The target is a ParB/Sulfiredoxin domain-containing protein from Halococcus.

Target sequence: MLFNDRIKDDETVESISREEMLRHWLEKEVHENDGDDLAVDAIEDEDRLLDELIDRKPIAESIFADSDLRWHHLDLQEDELEALHTIKGESGEDWRAITEENTIASIADHIHEADDLAELDTPKDLEQVVDFASKFPDDIEMEELIAVEETDEDAYLADGNHRAVAIALHRRDGGDYPEQEAYVGASADQLGS

Starting minibinder sequence: RIWRYAFYMNEGRRFQQLLDYLEDYGLKSVEATLYYYPEDGDDELKSEDVYLDWYIDKDGALVLSAETEHRVKRVEVYYLDGGVERKLQFNNNN

A model of the two together, with the target as the first chain:
Amino acid sequence: MLFNDRIKDDETVESISREEMLRHWLEKEVHENDGDDLAVDAIEDEDRLLDELIDRKPIAESIFADSDLRWHHLDLQEDELEALHTIKGESGEDWRAITEENTIASIADHIHEADDLAELDTPKDLEQVVDFASKFPDDIEMEELIAVEETDEDAYLADGNHRAVAIALHRRDGGDYPEQEAYVGASADQLGS
Amino acid sequence: RIWRYAFYMNEGRRFQQLLDYLEDYGLKSVEATLYYYPEDGDDELKSEDVYLDWYIDKDGALVLSAETEHRVKRVEVYYLDGGVERKLQFNNNN
């Protein structure tokens, strides 16, 4: 379990409420969607926050509907970022086409070691990912990643896959690991173990 | 260029709502808006109203697609659920 001991033992990890997590994620999505004028701070109803989030990120329905996740805010360590899997479902298929292992580390390794990016046989715009990595951190806005670790499942990035791969590539090119913050949803059963 | 999205049943209630709308109304296509940045590097987001083709593939996914000249940033799909207007947003930036 990737985050279990860290959440239990590291006093710098901050617990956040379900409502705070929903609000943060929805605000992020609205900010990223040019022309989206939803006034998130005017929404008082947690169920409304979730509905608006699901309309923008369908994966949120499974994350918030079927799990007893506890949310945390933390500084993501390099070894934690490298061990995360890509987002589940359709949104992650282009990453999984690169490697079945589908960790951030394994994807970054394949991209870094490729003689020709076209040989990786993915619809993902890998030139864009490499370009993003080359500009990191000077021209990149800092954004929190969103990770989920459900009981007996691999930990994965629900949001921020492109950034995570870019950071891993930046490291392989000799750059420094940045201060990268994350929100982590971990199952309560796992935390009690 | 082809923009394409395969929407799976296990991605939640929105799948069944959209599929029901398409089947109940006998629709061959679904109304959507494509959002994109022009290739000339302009920072201004543009939009284009389109109709997406749809079908159910062999795995049971609702496949939505459109041919476009643009590099699509986001797609908004519009439907009715019980007479209430709803929209879904799809992007592949993750």

All structures and binding outcomes here come from prediction, not measurement.

The starting design is the first reference, and the first variant adds R71N + K87N + L88K + Q89Y. Binder R71 forms a salt bridge with target D125. In the binder's last strand, K87 grazes target D55, L88 rests against it, and Q89 pairs with its backbone while also contacting target N33 and R56. The variant ranks lower. It cannot be placed reliably on the target, and no single mutation can be blamed.

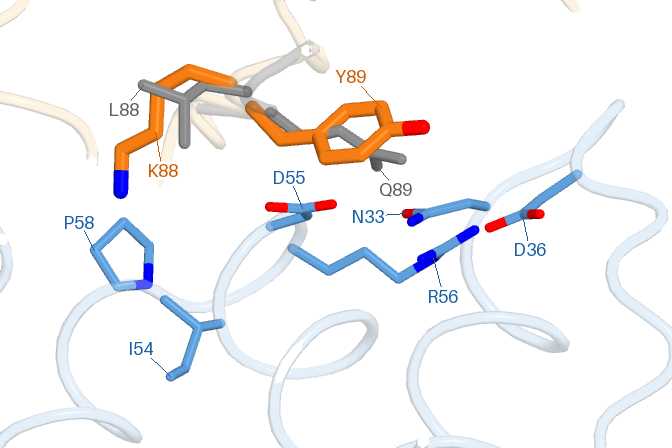
Q89Y + L88K near target N33, D55 and R56, with old side chains gray, new ones orange and target residues blue. Only one of the repeated predictions is pictured each time, with dashes for its possible hydrogen bonds; a bond that most other predictions lack is treated as absent in the text.

R14I + R71H replaces two arginines. R14, in the binder's first helix, forms salt bridges with target D51 and D55, while R71 pairs with target D125. Predicted binding is weaker. No clear binding mode emerges, plausibly because neither replacement complements these aspartates as arginine does.

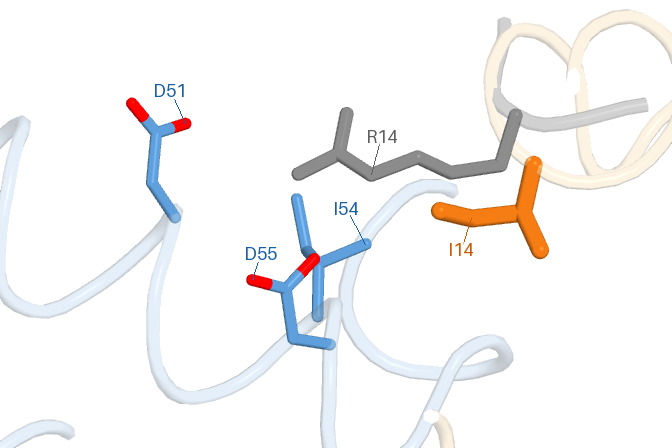
R14I beside target D51, I54 and D55.

In A6P + R13L + L45I + Q89I, the old A6 skims target E90, R13 forms a salt bridge with target E61, L45 leans on target D34, and Q89 meets target N33, D55 and R56. This variant is less likely to bind, by the model. Its placement is uncertain; losing a charge pair or putting proline in a strand could each contribute.

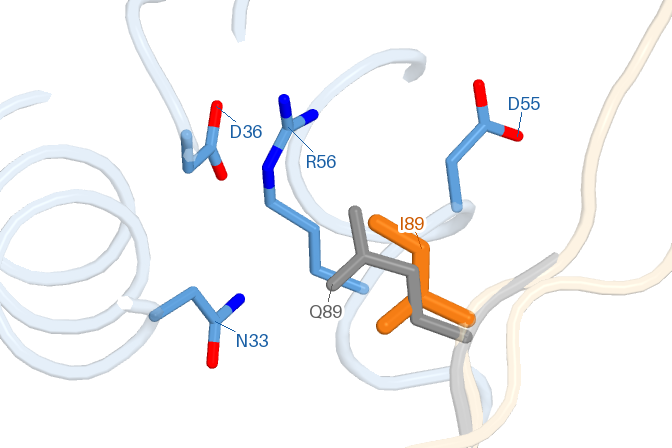
Q89I near target N33, D55 and R56.

L88N changes only the leucine lying against target D55. The predicted effect is negative. With no dependable complex to inspect, one can only infer that a small polar amide substitutes poorly for leucine's nonpolar surface.

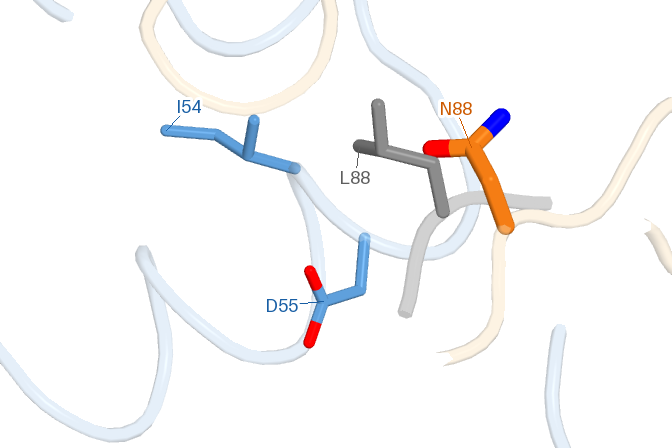
L88N beside target I54 and D55.

E11D + G12S alters a binder loop, where E11 lightly touches target P58 and E90, and G12 brushes target E61. The pair ranks lower. The model settles on no arrangement, so contacts cannot explain why.

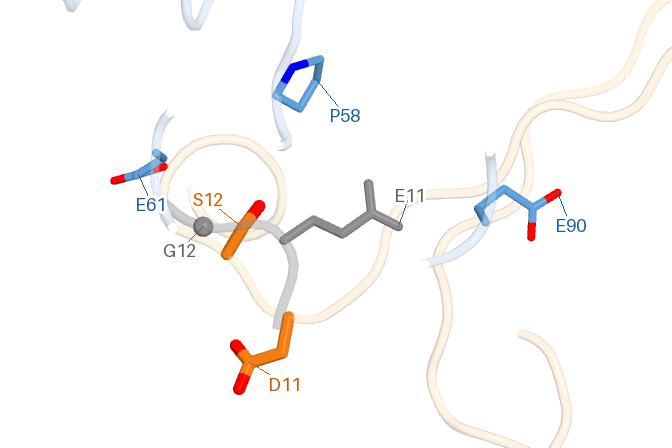
E11D + G12S near target P58, E61 and E90.

R74E reverses the charge of a residue that lies against target N33 and hydrogen-bonds to the backbone of target D34. Predicted binding weakens. The new geometry is unresolved, but glutamate cannot donate that hydrogen bond and may be repelled by the aspartate.

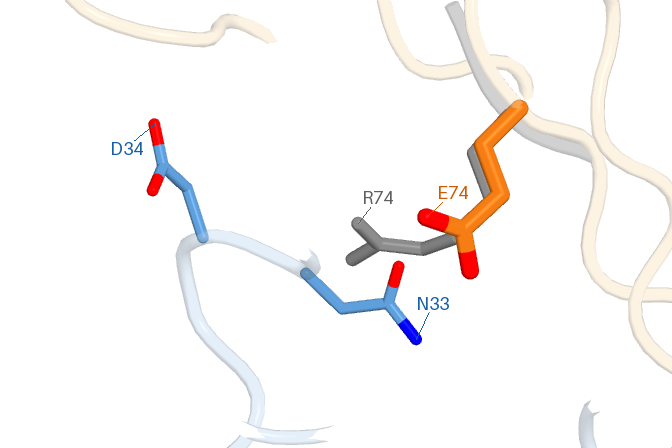
R74E beside target N33 and D34.

Next comes A6Y + A66I + R86F + Q89R. Binder A6 grazes target E90, A66 has no persistent contact, R86 forms a salt bridge with target D55, and Q89 bonds to target N33 and D55. The model finds binding less likely. It offers no trustworthy pose, and the four effects cannot be separated.

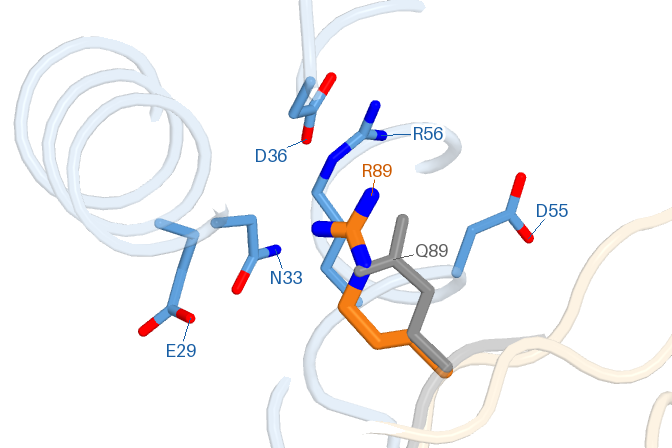
Q89R near target N33, D55 and R56.

Y51D + A66L changes two binder strand residues, neither in steady contact with the target. Predicted binding is far stronger, and this variant becomes the reference. The new residues make no steady contact either, but the binder shifts. Its R1 gains a salt bridge with target D121 and its W3 settles against target T122 and P123, while its Y37 and L45 leave target D34 and its R71 leaves target D125. The benefit is probably indirect, perhaps through the binder's own packing, and cannot be assigned to either mutation alone.

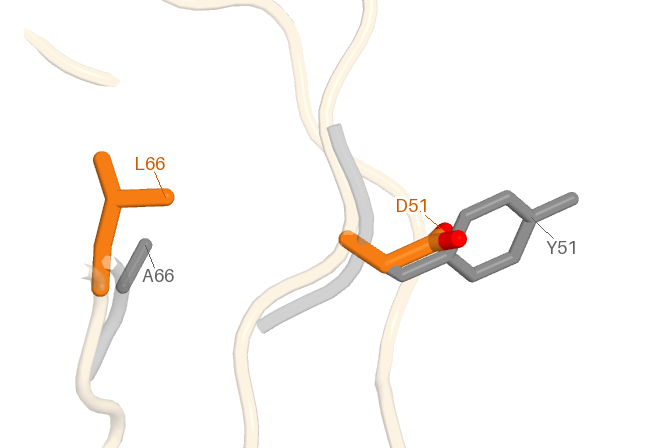
Y51D + A66L, with no target residue close enough to draw.

R4E replaces a first-strand arginine that just reaches target D94 and P123. The variant ranks far lower. Binder E4 still brushes target P123, but R1, W3 and Y5 lose contacts with target D121, T122 and P123, respectively. In this background, the reversal seems to loosen the strand's hold, and renewed bonds to target D34 do not compensate.

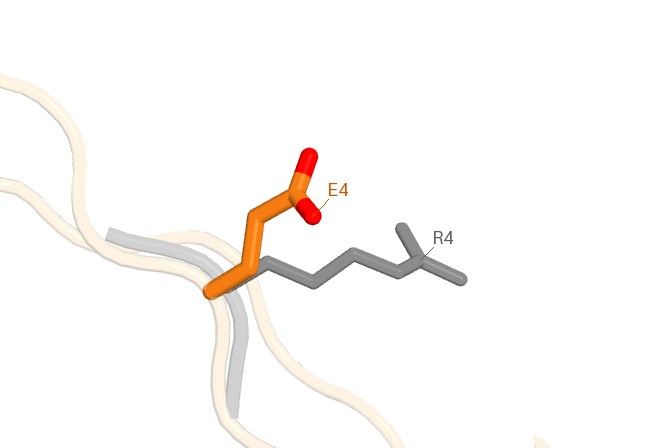
R4E, with no target residue close enough to draw.

A6K puts lysine in place of the alanine that skims target E90. The predicted effect is negative. Despite the opposite charges, K6 finds no steady partner. Binder R71 regains target D125, but contacts along target D121 to P123 are lost, and binder D57 approaches the like-charged target E90. The longer side chain may disturb how the strand sits.

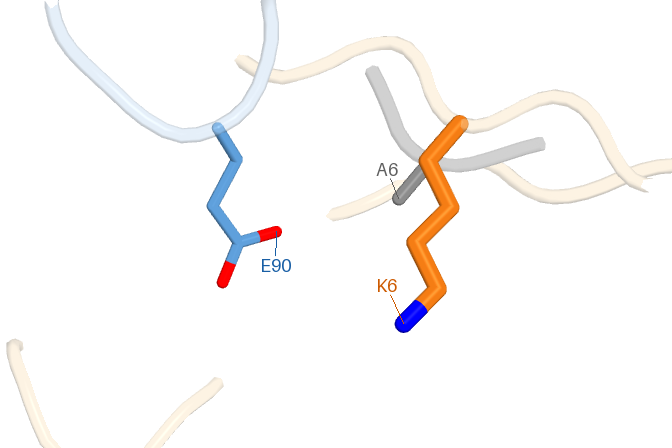
A6K beside target E90.

N10Y enlarges a binder loop residue that has no lasting target contact. This variant is more likely to bind, by the model, and becomes the reference. Y10 lies against target G89 and hydrogen-bonds to target E93, suggesting that its ring covers the backbone exposed at glycine while its hydroxyl suits the acidic surroundings. Elsewhere, binder F7 meets target E90, and binder W3 and R71 engage target D125, as R1 and W3 release target D121 to P123.

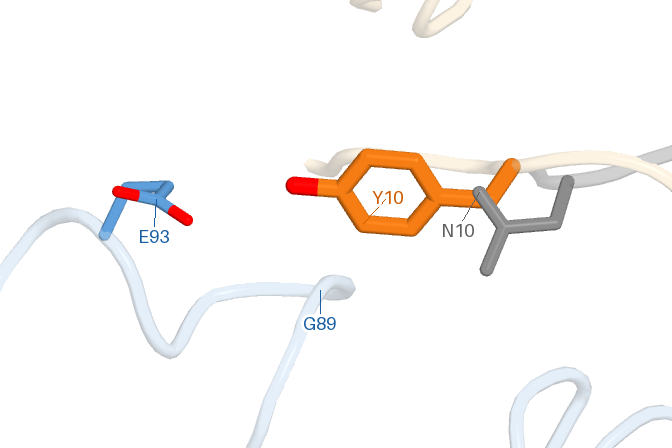
N10Y beside target G89 and E93.

G12S + N94D changes the glycine near target E61 and the binder's terminal asparagine, which hydrogen-bonds to target W95, K124, A158, G160 and N161. Predicted binding is far weaker. Binder S12 gains a hydrogen bond to target E61, but the terminal network shrinks to a backbone bond with target N161, and binder F7 leaves target E90. The network's loss is the likelier cause, since aspartate lacks the amide that donates hydrogen bonds to backbone carbonyls.

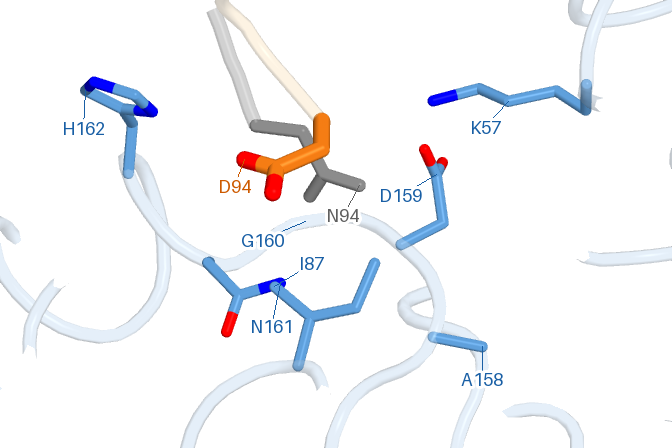
N94D near target A158, D159, G160 and N161.

In K73V + L88F, the old lysine hydrogen-bonds to the backbone of target E32, and the leucine rests on target D55. The predicted effect is strongly negative. No reliable pose remains. Valine cannot supply lysine's bond and phenylalanine may be too bulky, so either could be responsible.

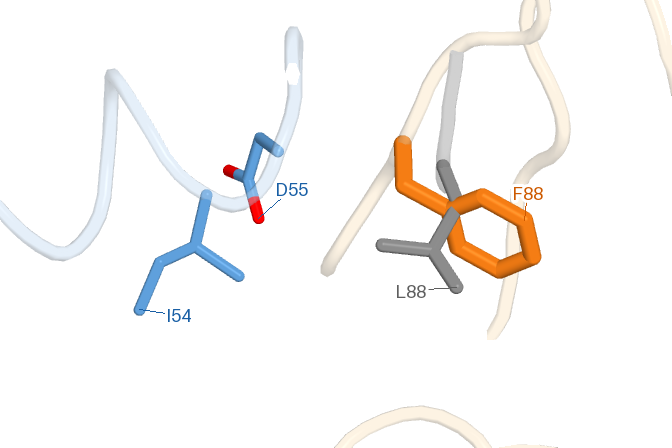
L88F beside target I54 and D55.

R4E + G12S + K58E + N91D spans four binder sites. R4 grazes target P123, G12 grazes target E61, K58 has no steady partner, and N91 hydrogen-bonds to target E29. The combination ranks higher, and all four mutations enter the reference. S12 hydrogen-bonds to target E61, and D91 makes a backbone hydrogen bond with target S91; E4 stays marginal and E58 unengaged. Binder R1 and W3 return to target D121 and T122, although Y10 loses its bond to target E93. The new bonds may help, but no mutation is isolated. R4E was strongly unfavorable alone, so its cost is apparently offset or depends on background.

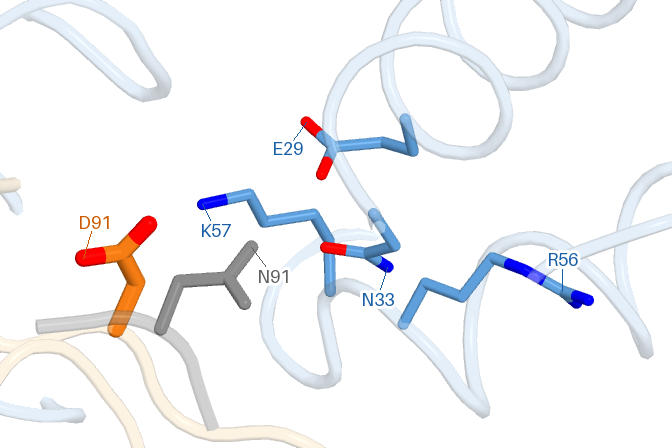
N91D near target E29, N33, R56 and K57.

Q17E + L80M alters a helix position and a strand position, both without persistent target contacts. The variant is much less likely to bind, by the model. Neither new residue engages the target, and small adjustments at target D125 and H162 do not explain the drop.

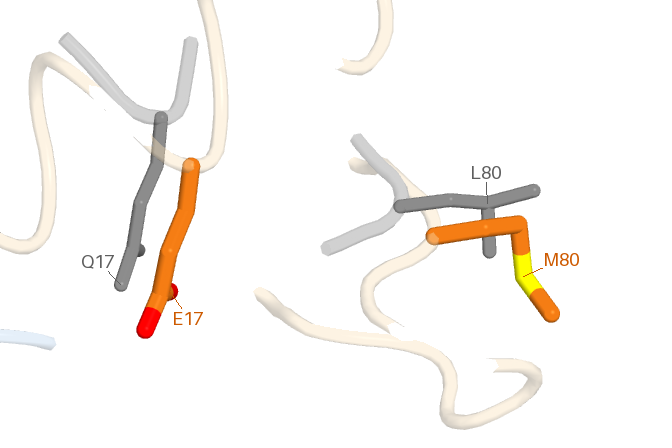
Q17E + L80M, with no target residue close enough to draw.

In A6K + P38D, the alanine lightly touches target E90, S91 and D94, while the loop proline has no steady contact. Predicted binding is much weaker. K6 now presses against target E90, D38 finds no partner, and the binder shifts, pulling its R1 and W3 off target D121 and T122. Crowding by lysine is one possible cause.

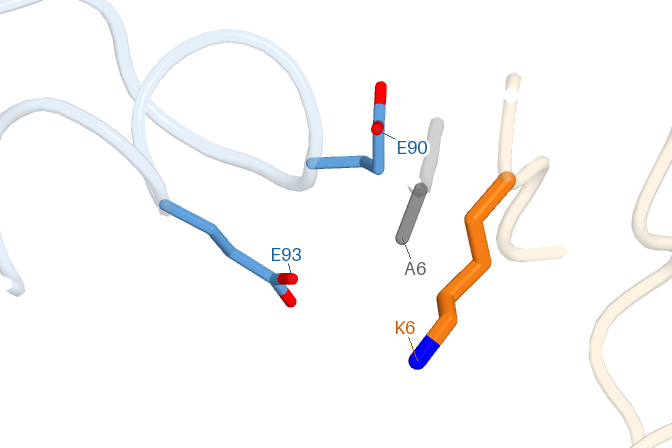
A6K near target E90 and E93.

A6K alone tests the same alanine, beside target E90, S91 and D94, with binder P38 retained. It ranks far lower. Again K6 lies against target E90, the pose moves, and the same contacts with target D121 and T122 disappear. Lysine is therefore enough to produce a large loss without P38D, probably because this site has little room.

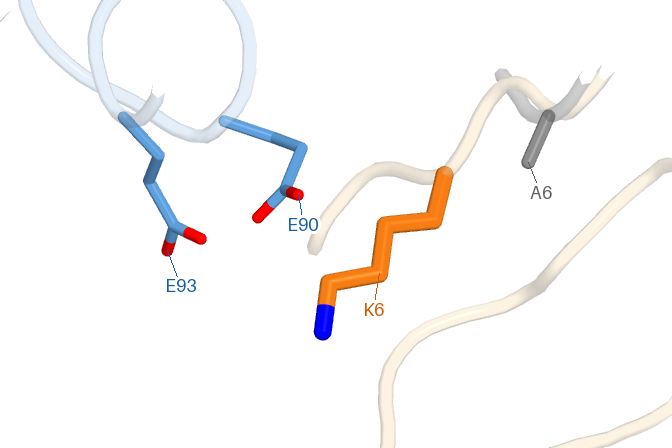
A6K alone, with target E90 and E93.

F7Y + Q89A changes a ring resting on target E90 and S91, and the glutamine contacting target N33, D55 and R56. The predicted effect is strongly negative. Y7 only brushes target P58, while A89 keeps target D55 and R56 but loses the hydrogen bond to target N33. The binder shifts, and its R1 and W3 release target D121 and T122. Either the added hydroxyl or the missing amide could be the cause.

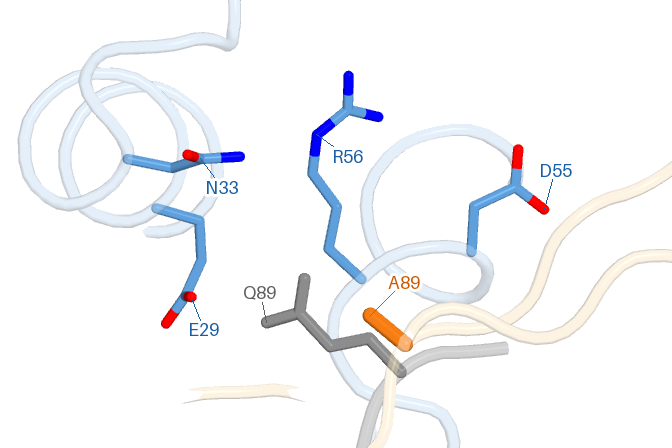
Q89A near target N33, D55 and R56.

The best design overall carries R4E + N10Y + G12S + Y51D + K58E + A66L + N91D. It ranks far higher than the start, and its interface is predicted with confidence.

Final sequence: RIWEYAFYMYESRRFQQLLDYLEDYGLKSVEATLYYYPEDGDDELKSEDVDLDWYIDEDGALVLSLETEHRVKRVEVYYLDGGVERKLQFDNNN

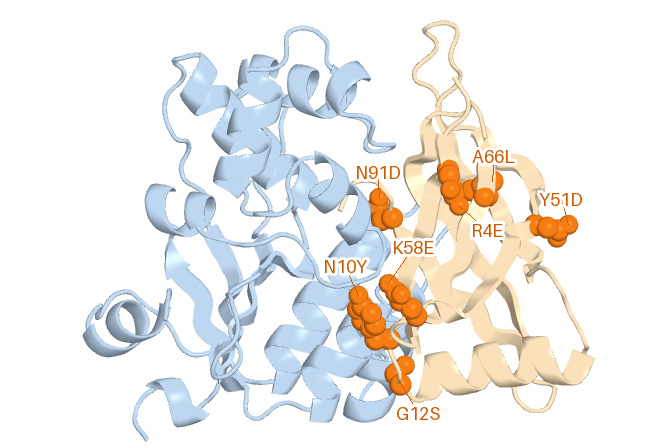
The final complex, with the target pale blue, the binder pale orange and side chains that differ from the start as orange spheres.

The predictions favor positive charge placed precisely against this acidic target: binder R13 and R14 at the patch formed by target D51, D55 and E61, binder R1 at target D121, and binder R71 at target D125. They also favor aromatic rings over the target's loops, with binder W3 and Y5 around target P123, and binder F7, Y8, Y10 and F90 around target G89 to S91. Serine at binder position 12 adds a hydrogen bond to target E61, though its benefit is never isolated.

Toward the binder's C terminus, the preferred residues are leucine at 88 against target I54 and P58, glutamine at 89 to reach target N33 while pairing with the backbone of target D55, and asparagine at 94 to bond with the backbone of target A158, G160 and N161. Binder D51 and L66 are best kept together, although they lie outside the interface.

The predictions argue against lysine at binder position 6, where alanine outranks every variant tried, and against asparagine at 88, glutamate at 74 and probably aspartate at 94. Positions without target contacts also need care, since changing them can move predicted binding far in either direction.